Biochemist: A cysteine sits just ahead of a strand in the site on our target, a DUF6950 domain-containing protein from Hyphomicrobiales.

The target sequence is: MNADLGAFLRALAATEFAWGTKDCALVIADWWEANHGSDPAFYLRETYSSQAECHAVLEREGGLGRLVSRLARSVGAIRSSGDKAGDFGIIRHGGRHLAAIRTQSGRWAVKGEKCVTALKNPKVVAAWHV

The starting minibinder, 89 residues long, is: MSKKQEKALEKLTKLFIPIALDENNKEKKKEFKKIQKKYFGDDVVVLIHEWHVKEYFKKHKEFSKEEKEKVLKKLKNLDEDEFMKLVFQ

The predicted pose of the binder on its target:
Amino acid sequence: MNADLGAFLRALAATEFAWGTKDCALVIADWWEANHGSDPAFYLRETYSSQAECHAVLEREGGLGRLVSRLARSVGAIRSSGDKAGDFGIIRHGGRHLAAIRTQSGRWAVKGEKCVTALKNPKVVAAWHV
Amino acid sequence: MSKKQEKALEKLTKLFIPIALDENNKEKKKEFKKIQKKYFGDDVVVLIHEWHVKEYFKKHKEFSKEEKEKVLKKLKNLDEDEFMKLVFQ
């Protein structure tokens, strides 16, 4: 059974952002776990608790894109062009790479520090089917 | 987010409350759309969060228990599409 994308996104909007537990990168792993029962990012959770610490972790991992790609490969996720609701991946918006999930409307939901946003037609850098 | 965008998010939260209580509040919907476009642009939709509304209610005591429950219940039932229909239509 596929997890309910709408329910997941509503819960995401209701949950406060937290570095190392509920941030834009770990939310993608939460989405995978909701669908598949395993957490590919378990080793990262609670190992950082600030923006500065998160930045250091990402630098060590080779950047957000390489981290997400490595985790996706580790669980056997199938590459996508980002054309299906529930796809996840890396988008580019405002000169930044962001971890995001494609919504039913075709926008890309991003868990930000102050809010969840839904971005229209961002550049999709890499995506996978959940 | 910039400081201006953070203040705009607070204004959007304030505007969402009367919209959730009365779906026919065209004046508040118009103002919501104006602020959303001005500070976030046409390509970003900012979703109003349950915790933003809860923080607003802590600071503002003019709402009845029934009004607060109605707003929070509506937020639990809104995905992105329903949010867009409620606010932008």

How do they meet?

Structural biologist: Every structure and outcome here is a computed prediction, with nothing measured experimentally. Binder D43, V45 and L47 form backbone hydrogen bonds with target K120, A118 and V116, respectively. Binder H49, W51 and H52 gather around the target's K114 and that cysteine, C115. Binder D79 rests against target R10, while binder E80 reaches target T103, S105 and R107.

Biochemist: For the first round, imagine a binder differing only by W51→E. How would its predicted affinity compare?

Structural biologist: It is higher, and this variant becomes the incumbent, the design we build on. The tryptophan, in the binder's third helix, lies against target E16 and K114; glutamate touches target A14 instead. A smaller, polar residue may suit this spot, though no new salt bridge explains the gain.

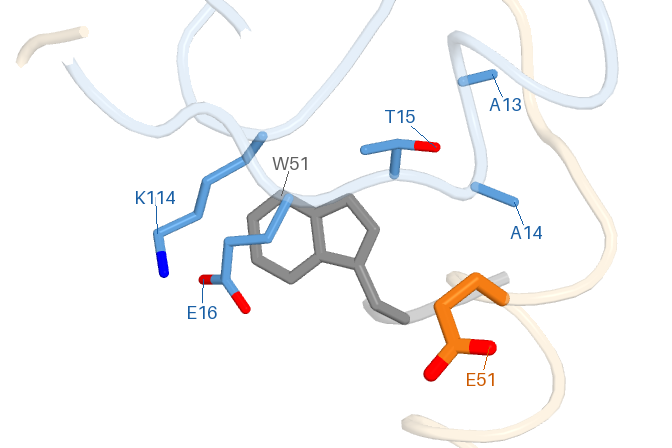
W51→E beside target A14, E16 and K114, with the old side chain gray, the new one orange and target residues blue. In every panel, a dashed line is a polar contact in that particular model; the discussion ignores those that don't recur across predictions.

Biochemist: What's the predicted binding outcome of G41→N with L47→I?

Structural biologist: A large reduction, so the incumbent stays. Binder loop position 41 has no lasting target contact either way. Isoleucine 47 keeps the backbone bond to target V116 but loses leucine's packing there, and binder M1 and L9 leave target K114. Branching nearer the backbone may fit poorly, though the mutations aren't separated.

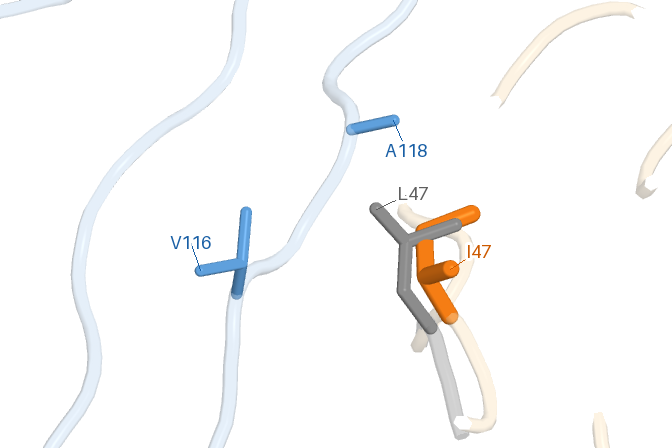
L47→I beside target V116 and A118.

Biochemist: Describe the predicted consequence of L47→I with L78→I or two.

Structural biologist: Steep decline. The binder cannot be placed reliably. In the incumbent, these loop leucines nestle against target V116 and graze target R10, respectively. Isoleucine 47 now appears in two poor variants, which casts suspicion on it without isolating it.

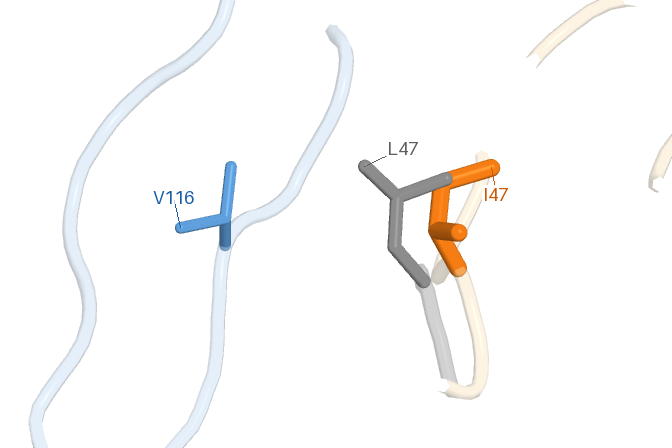
L47→I beside target V116.

Biochemist: True or false: combining M1→W, H49→W and L78→E changes predicted binding very little.

Structural biologist: False; it deteriorates sharply, leaving no dependable pose. The incumbent's M1 touches target K114, its H49 lies against target R10 and A13, and its L78 skims R10. Tryptophan might crowd the target helix from position 49, but any of the three could be responsible.

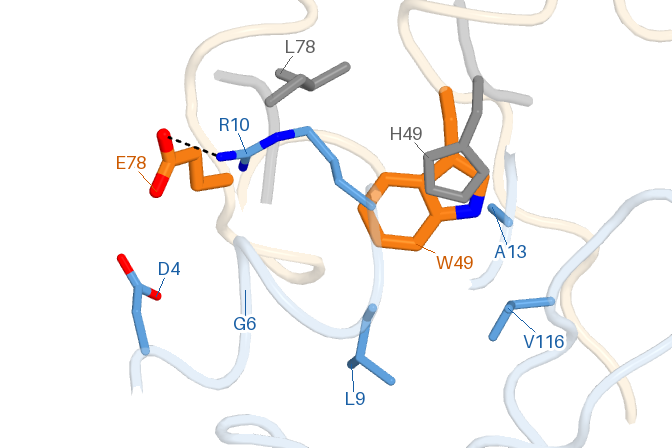
H49→W and L78→E with target D4, R10, A13 and V116.

Biochemist: Is predicted binding gained or reduced with D79→Y?

Structural biologist: Greatly reduced. In the incumbent, this loop aspartate forms a salt bridge with target R10. Tyrosine removes the negative charge and adds a bulky ring. Losing the charge pair is a plausible cause, although the variant's placement is too uncertain to show where the ring goes.

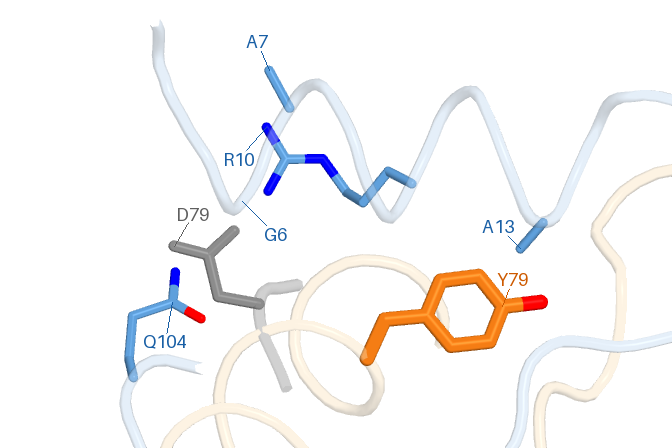
D79→Y laid onto the earlier design's pose, near target G6, A7 and R10.

Biochemist: Suppose the next round changes only D43→L and V45→L. How does expected affinity compare?

Structural biologist: Much lower, and the pose moves. Binder position 43 trades hydrogen bonds with target H93 and K120 for packing against H93 and L119. Position 45 leaves target R107 and A118 for C115. Binder V44 and V46 now pair with target A118 and V116, suggesting that the leucines encourage a less favorable strand alignment.

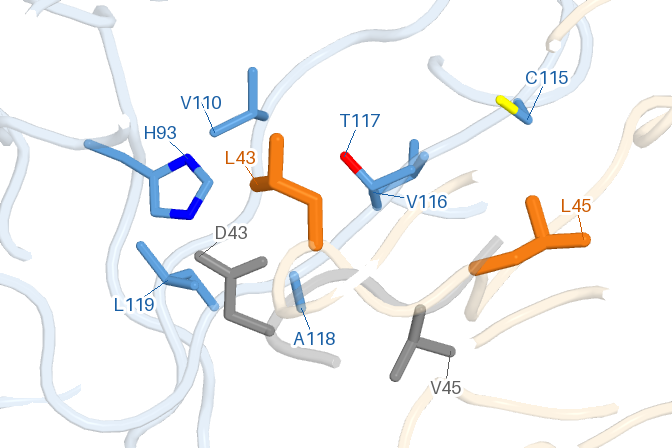
D43→L and V45→L, with the old binder laid onto the new pose, near target H93, C115 and L119.

Biochemist: What does E80→I do to modelled binding?

Structural biologist: It reduces it heavily. The glutamate, in the binder's fifth helix, hydrogen-bonds to target T103 and S105. Isoleucine cannot accept those bonds and contacts target L9 instead. Binder D81 picks up a bond to S105, but binder H52 loses target K114 and C115. These target hydroxyls seem to prefer a polar partner at position 80.

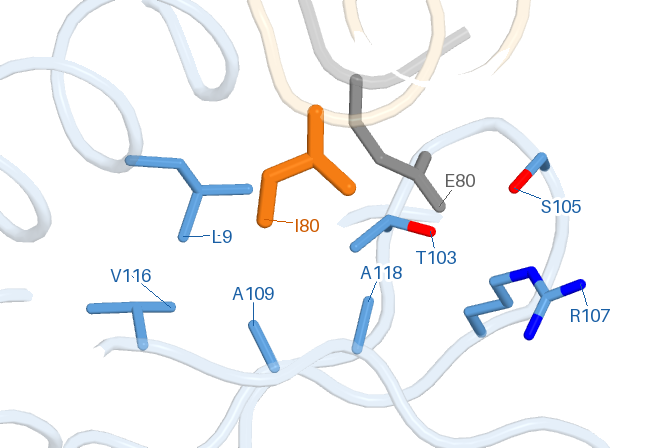
E80→I among target L9, T103, S105 and R107.

Biochemist: Give me a verdict on the predicted effect of L78→I alone.

Structural biologist: Decline. Leucine only brushes target R10, whereas the variant's backbone hydrogen-bonds to it at positions 77 and 78, so the contacts don't explain the loss. The drop is milder than with L47→I included, which suggests that mutation carries its own cost.

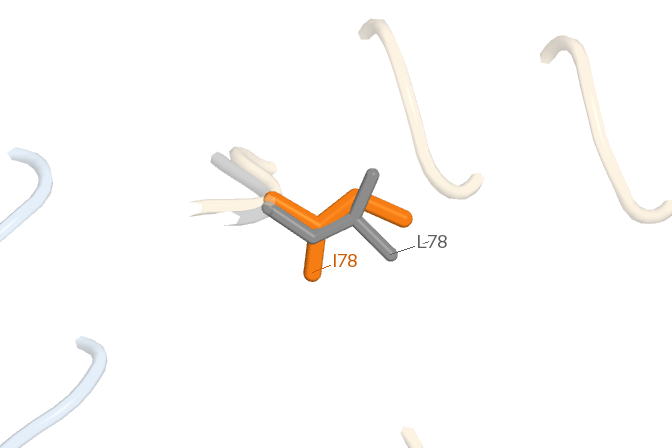
L78→I, with no target residue close enough to be drawn.

Biochemist: True or false: E6→Q, L47→V and E51→D together leave expected binding nearly unchanged.

Structural biologist: False; it worsens greatly, with no trustworthy placement. Glutamine in the binder's first helix should ease repulsion from target E113. However, the other mutations shorten side chains that touch target V116 and A14. Lost reach could matter at either position, and valine shares isoleucine's early branching.

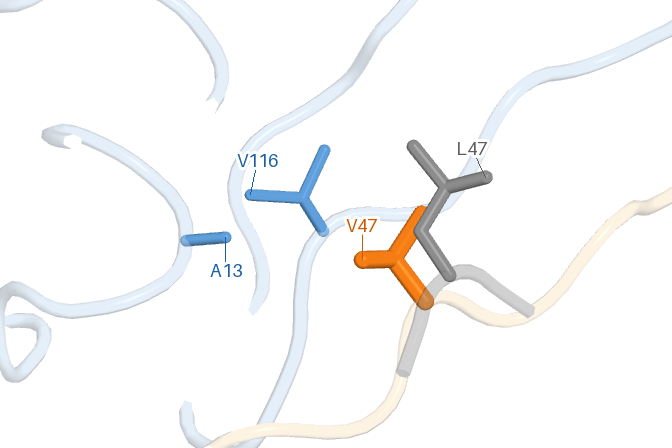
L47→V beside target A13 and V116.

Biochemist: Does V45→I gain or lose binding in the prediction?

Structural biologist: It loses a great deal. This binder strand position retains both its backbone bond to target A118 and its packing against target R107, and binder E80 adds contact with R107. Those contacts don't reveal why one extra carbon costs so much.

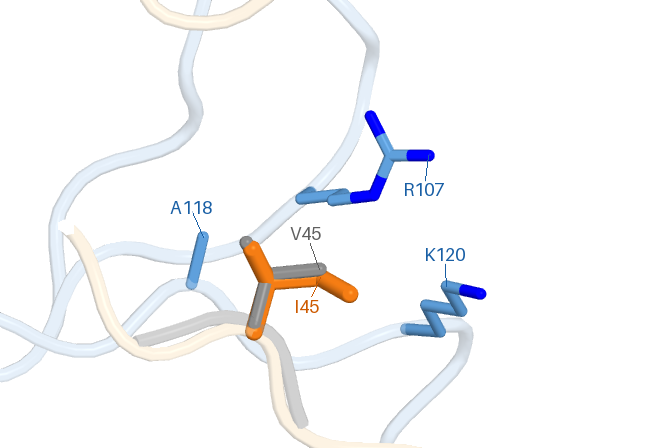
V45→I beside target R107, A118 and K120.

Biochemist: Picture the incumbent with D43→W, L47→W and L75→E. Where does its computed affinity fall?

Structural biologist: Far below the incumbent's. Tryptophan 43 exchanges hydrogen bonds for broad packing that includes target H93, L98 and V110. Tryptophan 47 reaches target L9, R10 and V116 but loses its backbone bond, while position 75, in the fourth helix, gives up a faint contact with R10. Binder V44 and V46 again take over the strand pairing, so added hydrophobic contact apparently fails to compensate for the rearrangement.

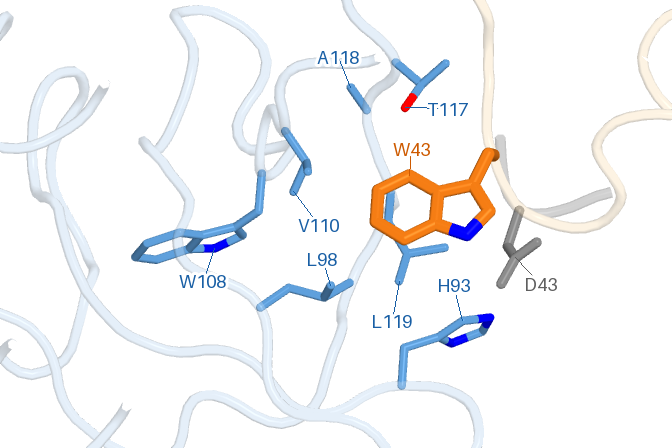
D43→W, with the old binder laid onto the new pose, among target H93, L98, V110 and L119.

Biochemist: What's the predicted outcome of V44→P with H49→S?

Structural biologist: An improvement, and both enter the incumbent. In the binder's strand, proline contacts target L119 where valine touched T117, and neighboring D43 rearranges its hydrogen bonds. Serine sits against target A13 and A14, where histidine met R10 and A13. A small residue may fit that helix surface better, but neither mutation earns the credit alone.

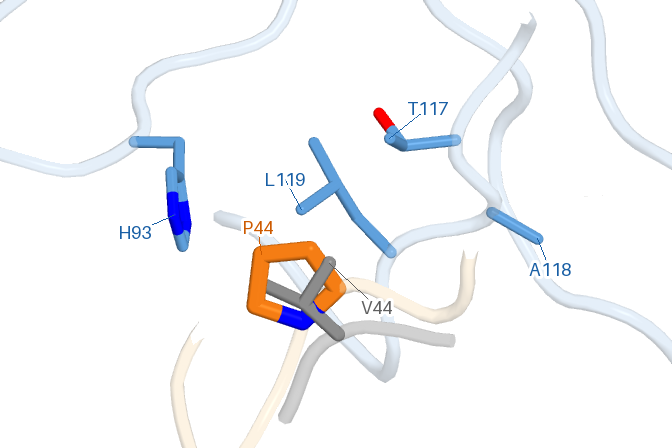
V44→P beside target H93, T117 and L119.

Biochemist: Briefly, what is the modelled consequence of V45→E?

Structural biologist: Severe decline. Valine supplies a backbone bond to target A118, and with glutamate no reliable pose emerges. Target R107 might look like an inviting partner for an acid, but a nearby opposite charge is apparently not enough.

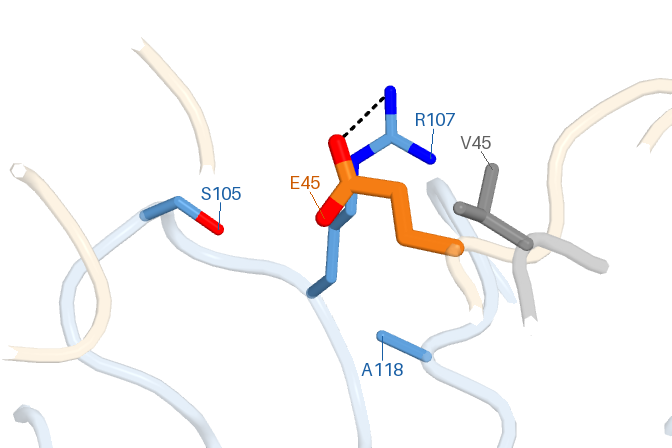
V45→E beside target S105, R107 and A118.

Biochemist: True or false: P44→V, K76→E and Q89→K together make little difference to predicted binding.

Structural biologist: False; it improves, giving a new incumbent. Valine 44 returns from target L119 to T117, and binder D43 regains its bond to target H93 and its backbone pairing with K120. Position 76, in the fourth helix, keeps its backbone bond to target R10, while terminal position 89 has no persistent contact. Replacing positive charge with negative near R10 could help, though this round doesn't isolate that.

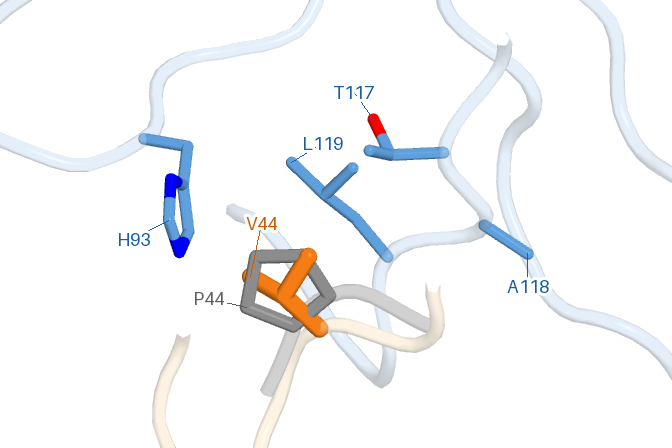
P44→V beside target H93, T117 and L119.

Biochemist: Is expected binding gained or reduced with V44→P plus V45→D?

Structural biologist: Neither; it's about the same, so the incumbent keeps both valines. Proline touches target L119 as well as T117. Aspartate preserves the backbone bond to target A118 and adds salt bridges to R107 and K120. Meanwhile, binder D43 and S49 lose bonds to the target backbone, perhaps offsetting those gains. Position 45 can therefore hold an acid, at least this shorter one in this background.

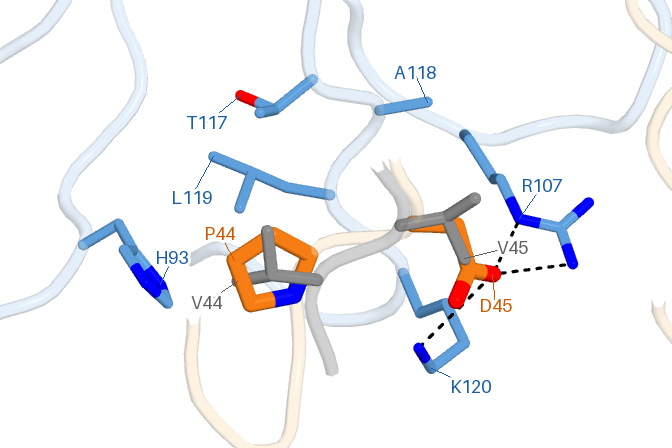
V45→D and V44→P with target R107, T117, L119 and K120.

Biochemist: Imagine changing only H52→N and F63→L. How would modelled affinity compare?

Structural biologist: It is much lower. Asparagine keeps histidine's hydrogen bond to the backbone of target K114 but loses the ring's packing against C115. That packing may matter. Binder position 63 has no stable target contact before or after, although shrinking it could disturb the binder's own fold.

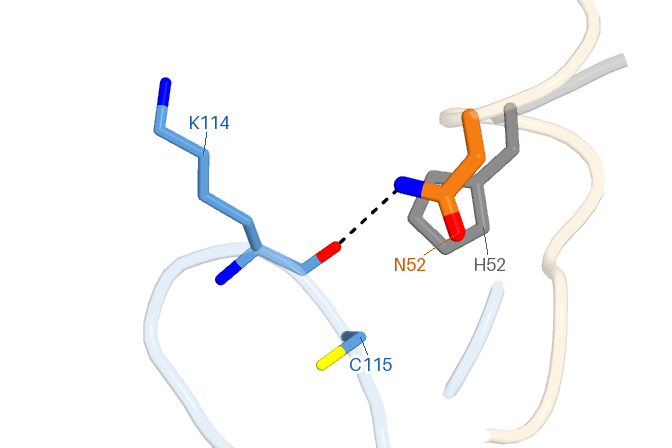
H52→N beside target K114 and C115.

Biochemist: And the predicted outcome of H52→N with E80→L?

Structural biologist: A large reduction. Asparagine again holds target K114 without covering C115. Leucine lies against target T103 and A118 but cannot reproduce glutamate's hydrogen bonds to T103 and S105. That agrees with the E80→I round, though both mutations may contribute.

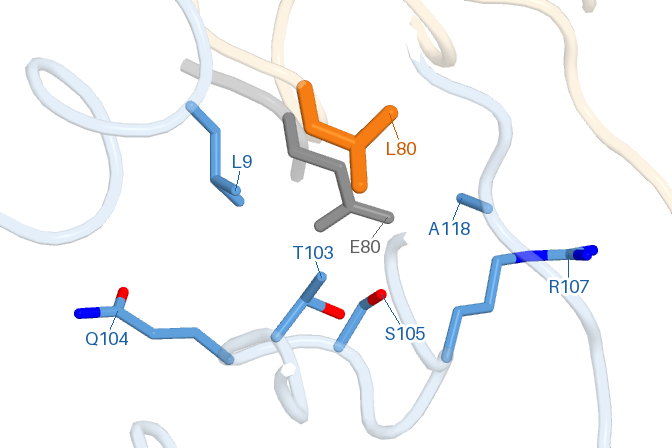
E80→L among target T103, S105 and A118.

Biochemist: Sum up the computed effect of L47→F, S49→M and L78→P.

Structural biologist: Sharp decline, with no credible pose. All three lie in binder loops. Phenylalanine enlarges the residue against target V116, methionine replaces a small residue hydrogen-bonded to the backbone of target A13, and proline constrains the chain near target R10. Crowding or backbone strain could be responsible.

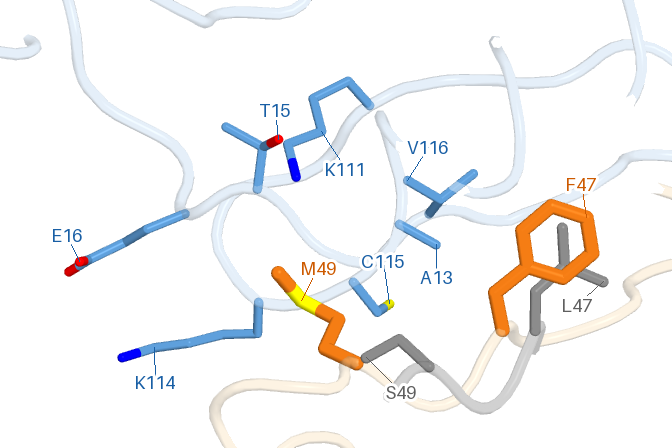
S49→M and L47→F with target A13, C115 and V116.

Biochemist: Which design comes out best overall?

Structural biologist: The one carrying H49→S, W51→E, K76→E and Q89→K. It is predicted to bind far better than the start, with a confidently modelled interface.

Its sequence is: MSKKQEKALEKLTKLFIPIALDENNKEKKKEFKKIQKKYFGDDVVVLISEEHVKEYFKKHKEFSKEEKEKVLKKLENLDEDEFMKLVFK

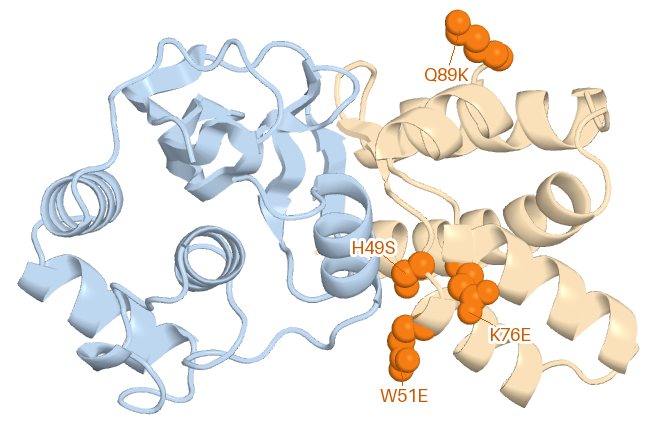
The whole final complex, with the target pale blue, the binder pale orange and side chains that differ from the start as orange spheres.

Biochemist: So what does this target want from a binder?

Structural biologist: The predictions favor backbone pairing of binder positions 43, 45 and 47 with target K120, A118 and V116. That goes with aspartate at 43, valine or proline at 44, valine at 45 and leucine at 47; aspartate at 45 is tolerated alongside proline 44. Around the strand, they favor binder D79 for its charge pair with target R10, and binder E80 for hydrogen bonds to target T103 and S105. Glutamate is preferred to tryptophan at 51. With less certainty, they favor a small serine at 49, a histidine ring at 52 against target C115, and an acid at 76.

They disfavor hydrophobic or aromatic replacements for the binder's acids at 43, 79 and 80, larger side chains at 45, and isoleucine at 78. Every variant replacing binder L47 also fares poorly, though always in combination. Extra contacts alone are a poor guide to predicted binding, especially when the strand pairing slips.